Mutating a nanobody against a GCR1-like domain

A protein surface that mixes charged and nonpolar groups poses an awkward chemical problem: a binder must cover the nonpolar parts without stranding a charge away from water. The site studied here, on a transcription activator GCR1-like domain-containing protein from Chaetomiaceae, was of this kind, with acidic and basic helix residues lying beside partly hydrophobic loops.

Target sequence: MTVAQQGPPQIRFPRTLRTVGDLYRLWRHGFAMMPSIDELEKRWGSRWRLRDERQLFSMRKVVIDEVVRLACARGWPEEDAVHELEKRRAEGGNLSLNALAKQLKAAQKS

Starting nanobody (VHH): DVQLVESGGGLVQAGGSLRLSCAASGFTFSDYVMYWGRQAPGKGREWVSGIFPSGSLTAYASSVKGRFTISRDNAKNTLYLQMNNLKPEDTALYYCVKDREPGYPRNLSNLPNLYWGQGTQVTVSS

The predicted pose of the binder on its target:
């Protein structure tokens, strides 16, 4: 029996992610030694999230939540919603993920 | 058919550099996570580096971090590995490796089941 780990891991959210597809892949599947965001949320809730990354995480989650919402609204696999949202990001002037998230938040309030 | 053709290997002295290339065909290269793997004489295959479809996130084995740089050019369907400060321990057959599907899990325990090229030999002499 291994000794249980006491606290949440100290994991920085990657700041180099630029596309909806790359964000989605990290969110659902992780990469290398980094667990998926889903696994971190399931195991630790918000406790793994670094304090100085609170806004970064929130803005990335806006994008993931829209993937889920769009897939549900259209009856699509999430991968199709990812491609659609990536198309909007790229054709909308090659938006950063932050800029895309801001547009999605603005659309929610209208 | 999926094809991965590695090149750029050779004999180099310790401290030297090499750049490996992998020409990919038979699939939409820009949709896939790609990796470099290697197999040293008498050892199993090991993961060296990985890169996300857009190139936005990379990862490296601890033994090569700071010395190797993975990159990709999606317009040319080509994966690269720049290897600097090479050591005799880097001697191995180096493979271009394709993730099985866009949504396939990224954990390293499934690495042997991915699609591997034929490899290019890197030999580092002291």
């Amino acid at each position: 029996m291994t000794v249980a780990q006491q606290g949440p891991p100290q994991i920085r959210f990657p700041r180099t992610l630029r596309t909806v597809g790359d964000l989605y892949r990290l969110w659902r599947h992780g990469f290398a030694m980094m667990p998926s965001i889903d696994e971190l949320e399931k195991r630790w809730g918000s406790r793994w999230r670094l304090r100085d990354e609170r806004q970064l995480f929130s803005m990335r989650k806006v994008v993931i939540d829209e993937v889920v919402r769009l897939a549900c609204a259209r009856g699509w696999p999430e991968e199709d919603a990812v491609h659609e949202l990536e198309k909007r990001r790229a054709e909308g002037g090659n938006l950063s993920l932050n800029a895309l998230a801001k547009q999605l938040k603005a659309a929610q309030k209208s | 058919d999926v094809q991965l053709v590695e090149s750029g290997g050779g004999l180099v002295q310790a401290g030297g550099s090499l750049r490996l290339s992998c020409a990919a065909s038979g699939f939409t290269f820009s949709d896939y996570v790609m990796y470099w793997g290697r197999q040293a004489p008498g050892k199993g295959r090991e993961w060296v580096s990985g890169i996300f479809p857009s190139g936005s996130l990379t990862a490296y084995a601890s033994s090569v971090k700071g010395r190797f740089t993975i990159s990709r050019d999606n317009a040319k369907n080509t994966l690269y590995l720049q290897m600097n400060n090479l050591k005799p321990e880097d001697t191995a057959l180096y493979y271009c490796v394709k993730d099985r599907e866009p949504g396939y899990p990224r954990n390293l325990s499934n690495l042997p089941n991915l699609y591997w090229g034929q490899g290019t030999q890197v030999t580092v002499s002291s």

All structures and binding outcomes came from computed models of the interface, and none from measurement. Residues are numbered sequentially along each chain, without an antibody numbering scheme.

In the starting model, the binder's CDR2 laid F52, L57 and A59 against target F31, while its S54 and S56 hydrogen-bonded to target D22. CDR3 met target R25 and H29. Each round mutated the best design so far, the incumbent, and was compared with it.

Round 1. R106A, in CDR3, left computed binding about the same, and the starting design was retained. The arginine had rested against target R25, G30 and F31, bringing two positive charges close together, whereas alanine only grazed this patch. Relief of repulsion may have offset the lost packing, or neither may have mattered much.

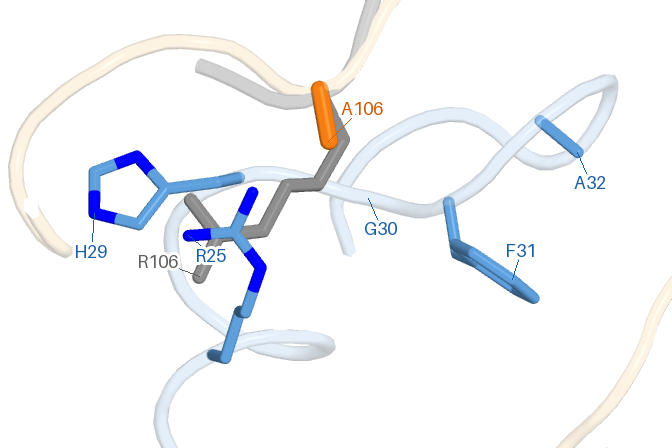
R106A near target R25, H29 and F31, with the old side chain gray, the new one orange and target residues blue. Each close-up shows one of several predicted models, with close polar atoms joined by dashes; the text goes by what most predictions agree on, which may be fewer bonds.

Round 2. With D99E and P105S in CDR3, predicted affinity rose, and the pair was carried forward. D99 had made no stable contact, but glutamate, one methylene longer, formed a salt bridge with target R25. Position 105 exchanged a glancing contact with target H29 for one with R25, and binder G103 lost its backbone hydrogen bond to H29. The salt bridge was the likeliest source of the gain, although neither mutation was tested alone.

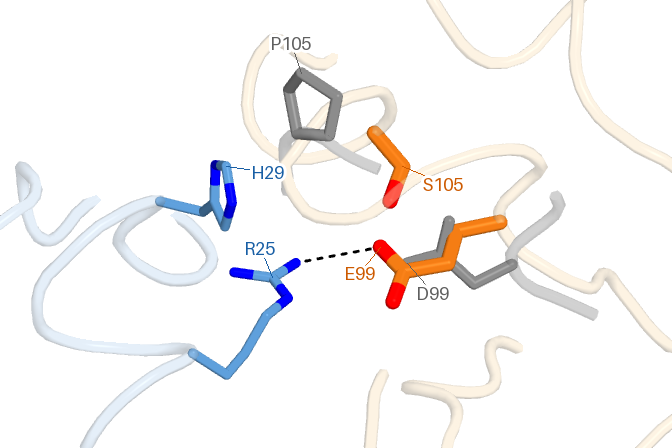
D99E and P105S with target R25 and H29.

Round 3. S56M, in CDR2, ranked lower and was discarded. Methionine kept the backbone hydrogen bond to target T16 but, having no hydroxyl, lost serine's bond to target D22. Elsewhere, binder L108 lost contact with target M33. The result suggested that position 56 was better served by a side chain able to form hydrogen bonds.

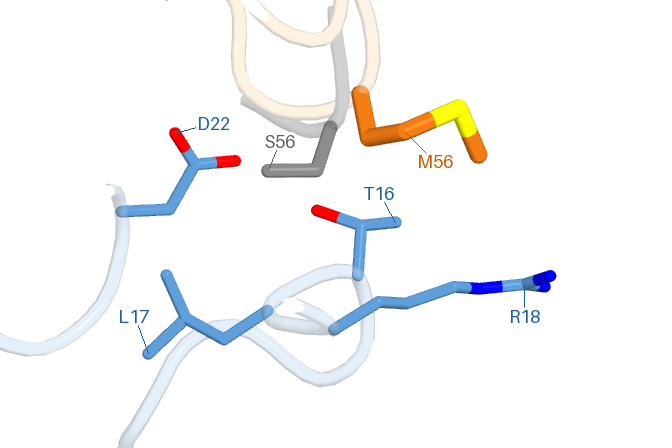
S56M beside target T16, L17, R18 and D22.

Round 4. Computed binding went down sharply for F52Y with L57P, both in CDR2, and the incumbent stood. F52 had lain against target L17, D22, R25, L26 and F31, and L57 against target P14, L17 and F31. The variant could not be placed reliably on the target. A hydroxyl in a largely nonpolar space or a proline constraining the backbone could each have been responsible.

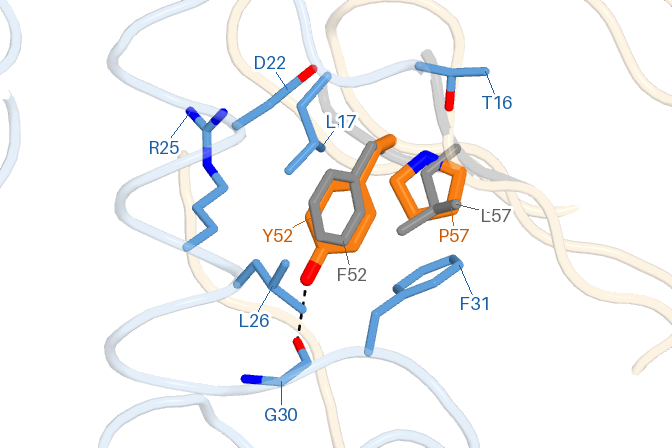
F52Y and L57P among target L17, D22, R25, L26 and F31.

Round 5. The CDR2 pair F52K and S56N ranked far lower and was dropped. No dependable binding mode emerged, so the new contacts were unknown. Lysine would have put a positive charge where phenylalanine had met target L17, L26 and F31, close to R25, and asparagine might have altered serine's bond to target D22. Their effects could not be separated.

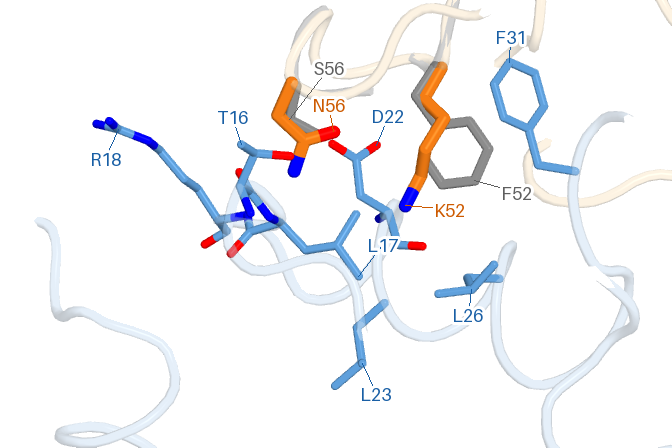
F52K and S56N, laid onto the earlier design's pose, near target T16, L17, D22 and F31.

Round 6. L57G alone made predicted affinity fall steeply, so leucine stayed. It had covered target P14, L17 and F31, and without it the model found no convincing arrangement of the complex. Glycine removes the whole side chain and loosens the backbone, which pointed to a need for nonpolar bulk here.

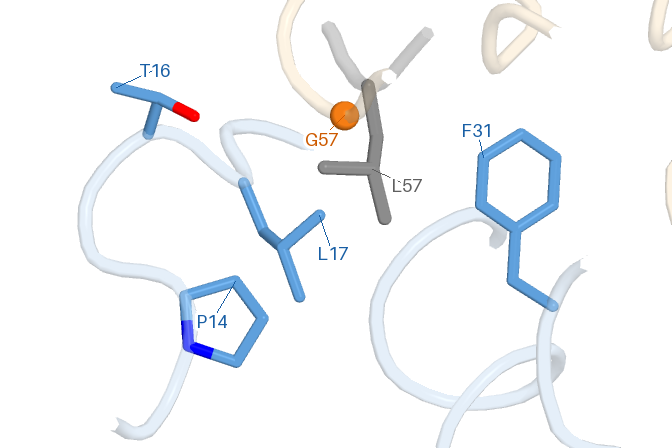
L57G with target P14, T16, L17 and F31.

Round 7. Y35I in CDR1, combined with R106L, ranked far below the incumbent and was rejected. Y35 had only brushed target R25, while R106 in this incumbent hydrogen-bonded to the backbone of target H29 and formed a salt bridge with target E39. The variant's placement was uncertain. Since alanine had been tolerated at 106, suspicion fell on Y35I, perhaps through lost support for the binder's loops, but that mutation was not isolated.

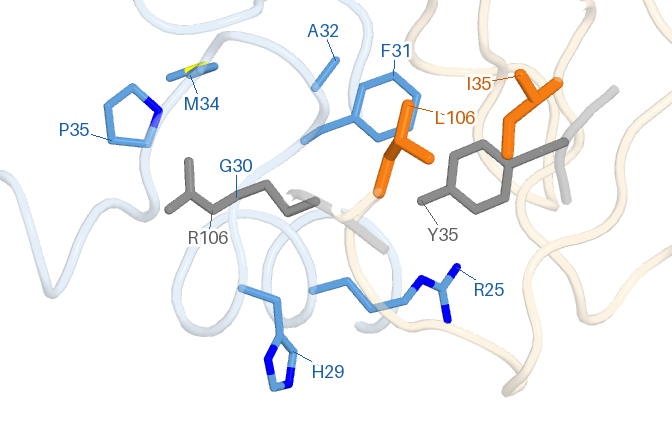
R106L and Y35I near target R25, H29, G30 and F31.

Round 8. Computed binding went down with S54L, in CDR2, which was not kept. Serine had hydrogen-bonded to target D22, whereas leucine held it through the backbone and leaned on target T19. Binder V33 also lost contact with target R25. The new packing apparently did not compensate for putting a bulky nonpolar group beside a carboxylate.

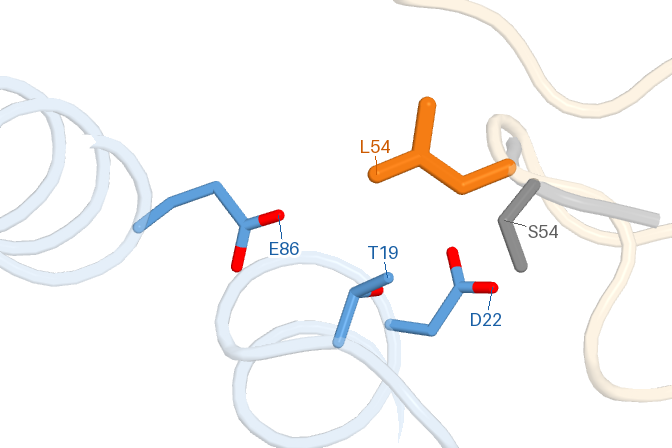
S54L with target T19, D22 and E86.

Round 9. F52L raised predicted affinity by a large margin and gave a new incumbent. Of phenylalanine's partners, target L17, D22, R25, L26 and F31, leucine retained only D22 and F31, and binder L108 left target M33. Its neighbors gained, however: binder S54 now touched and hydrogen-bonded to target T19, and binder S56 bonded to the backbone of target R18. The smaller side chain probably let CDR2 settle closer to this target loop.

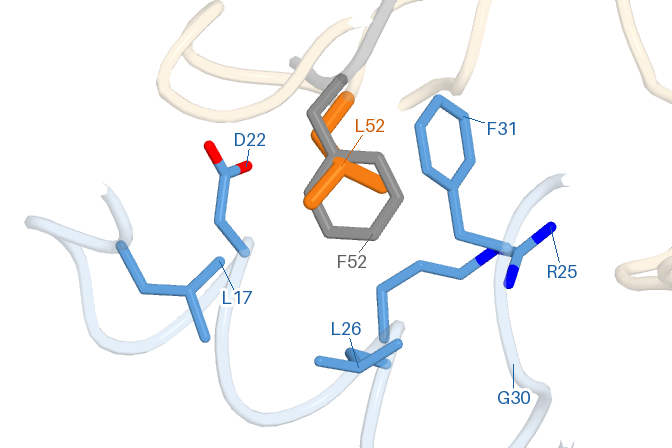
F52L among target L17, D22, R25, L26 and F31.

Round 10. R106A, tried on the new background, again ranked about level and was not adopted. Arginine had now been touching target M33, and alanine made no lasting contact. With two such results in different surroundings, the arginine appeared dispensable.

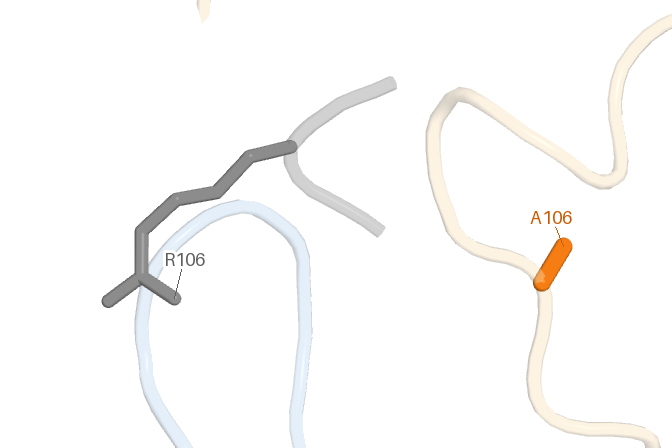
R106A, with the old binder laid onto the new pose and no target residue close enough to draw.

Round 11. For L52A, computed binding went down a long way, and leucine was retained. The contacts with target D22 and F31 gave way to a complex that could not be modelled with confidence. Alanine presumably left a gap, implying a size optimum at 52 that leucine met better than either a methyl group or an aromatic ring.

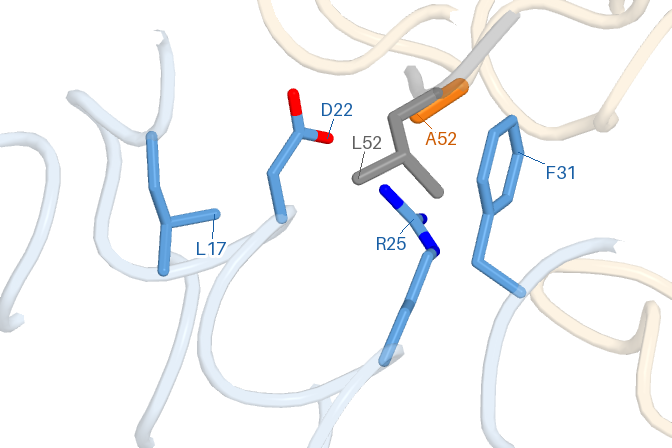
L52A with target L17, D22, R25 and F31.

Round 12. Predicted affinity hardly moved with P102D, in CDR3, and the incumbent remained. Proline had rested on target R25 and H29. Aspartate found no consistent partner, not even R25, while binder Y104 moved against that arginine. The loop seemed able to trade one contact for another.

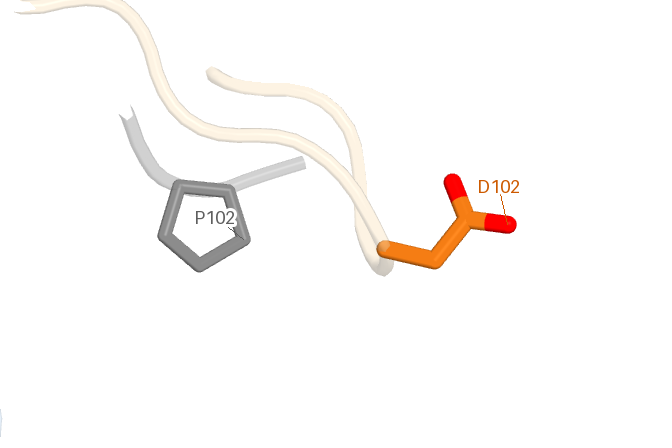
P102D, with the old binder laid onto the new pose and no target residue within drawing range.

Round 13. G103P with R106F, both in CDR3, ranked much as the incumbent did and was set aside. Glycine's backbone hydrogen bond to target R25 was replaced by a faint proline contact with target H29, and position 106 shifted from target M33 to A32. Binder Y104 gained a backbone bond to H29, so losses and gains may have cancelled.

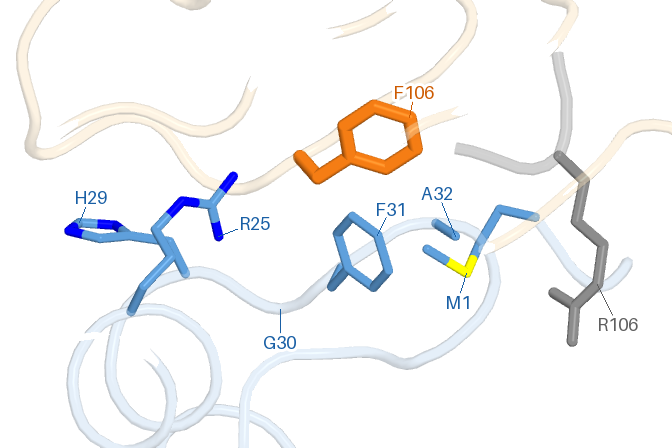
R106F near target H29, G30, F31 and A32, with the old binder laid onto the new pose.

Round 14. D31N in CDR1 and G50Y in CDR2 together sent computed binding far down, and neither was kept. Binder D31 had hydrogen-bonded to target H83, and binder G50 had lain just within reach of target F31. The variant had no reliable placement. A tyrosine ring may have crowded F31, although a weakened bond to H83 could not be excluded.

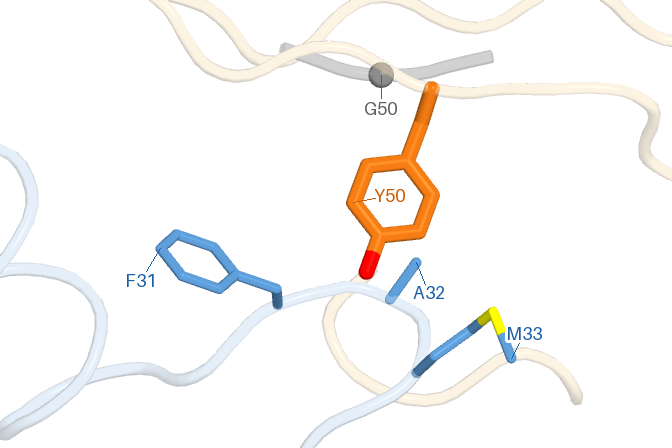
G50Y beside target F31, A32 and M33.

Round 15. S56D ranked higher and became the incumbent. Aspartate preserved serine's backbone bonds to target T16 and D22 and its bond to the backbone of target R18, and added hydrogen bonds to target T19, including its backbone. A carboxylate suits backbone NH groups and a threonine hydroxyl. This apparently outweighed the nearby like charge of target D22, the loss of hydrogen bonds from binder S54 to T19 and D22, and the separation of binder L57 from target L17.

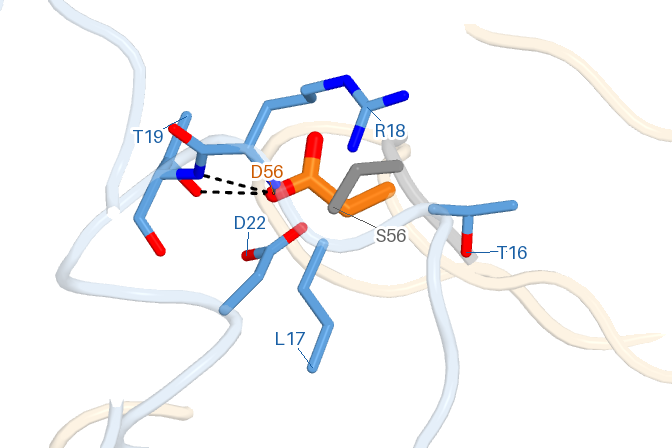
S56D with target T16, L17, R18, T19 and D22.

Round 16. Predicted affinity fell heavily with L57E, which was discarded. Leucine had still covered target P14 and F31, and the glutamate variant yielded no trustworthy complex. Those rings offer a carboxylate little in return for shedding water, so, as with glycine, the loss of hydrophobic contact was the probable cause.

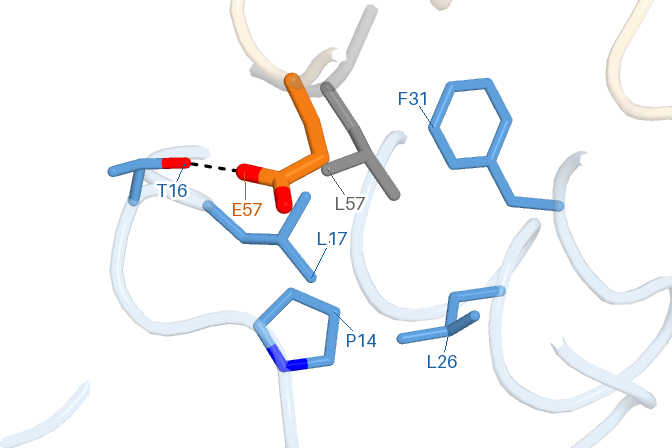
L57E near target P14, L17, L26 and F31.

Round 17. P102T left computed binding essentially unchanged, and proline stayed. In this incumbent it had no stable partner, whereas threonine touched and hydrogen-bonded to target E79. The new bond brought no evident benefit, perhaps because it merely replaced bonds to water.

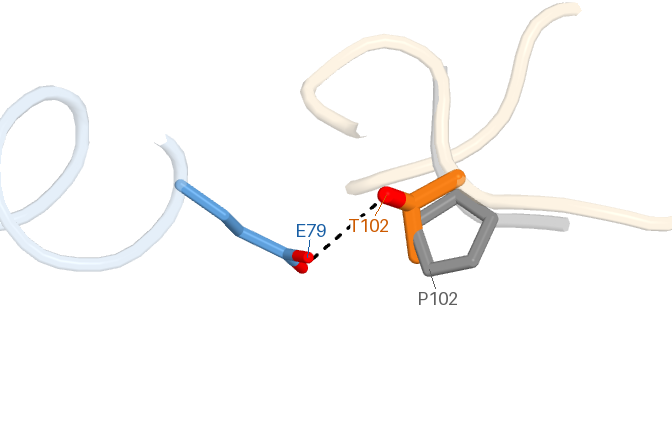
P102T with target E79.

Round 18. N110Y, in CDR3, ranked about the same and was not carried forward. Neither asparagine nor tyrosine made a persistent contact with the target, consistent with a position outside the interface.

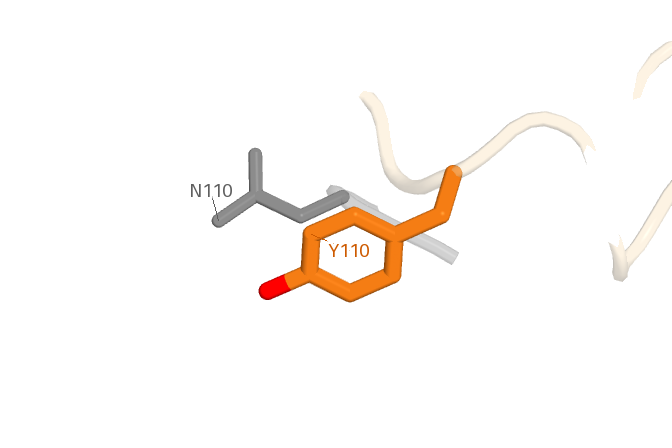
N110Y, with no target residue near enough to be drawn.

The best design overall was that of round 15, carrying F52L, S56D, D99E and P105S. It ranked far higher than the start, and its interface was predicted with confidence.

Final sequence: DVQLVESGGGLVQAGGSLRLSCAASGFTFSDYVMYWGRQAPGKGREWVSGILPSGDLTAYASSVKGRFTISRDNAKNTLYLQMNNLKPEDTALYYCVKEREPGYSRNLSNLPNLYWGQGTQVTVSS

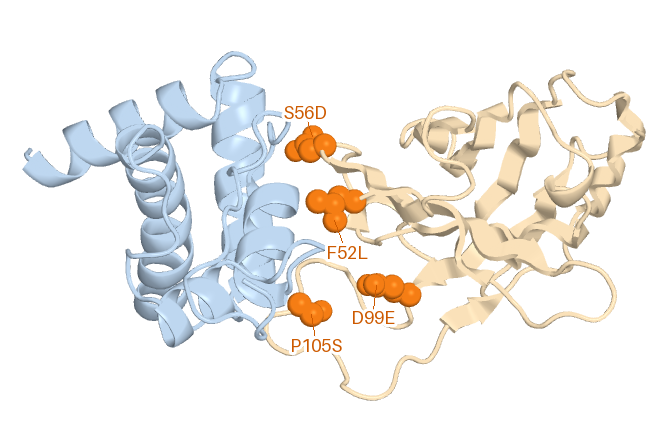
The final complex, with the target pale blue, the binder pale orange and side chains that differ from the start as orange spheres.

For this target, the predictions favored an interface carried mainly by CDR2. They called for a medium-sized hydrophobic side chain at binder position 52, with leucine against target D22 and F31, and for another leucine at 57, over target P14 and F31. Beside these, they preferred short polar residues: serine at 54, and aspartate at 56 to accept hydrogen bonds from target R18 and T19. In CDR3 they favored glutamate at 99, paired with target R25, although it was only tested together with S105. Binder positions 102, 106 and 110 accepted substitutions without predicted gain.

The predictions argued against shrinking 52 to alanine or restoring its aromatic ring, against glycine or an acidic residue at 57, and against large nonpolar side chains at 54 and 56. Replacing Y35 or enlarging G50 also looked risky, though both were tried only in pairs. Overall, the models favored a snug nonpolar fit around target F31, bordered by polar groups matched to the target's R18–T19 loop and R25.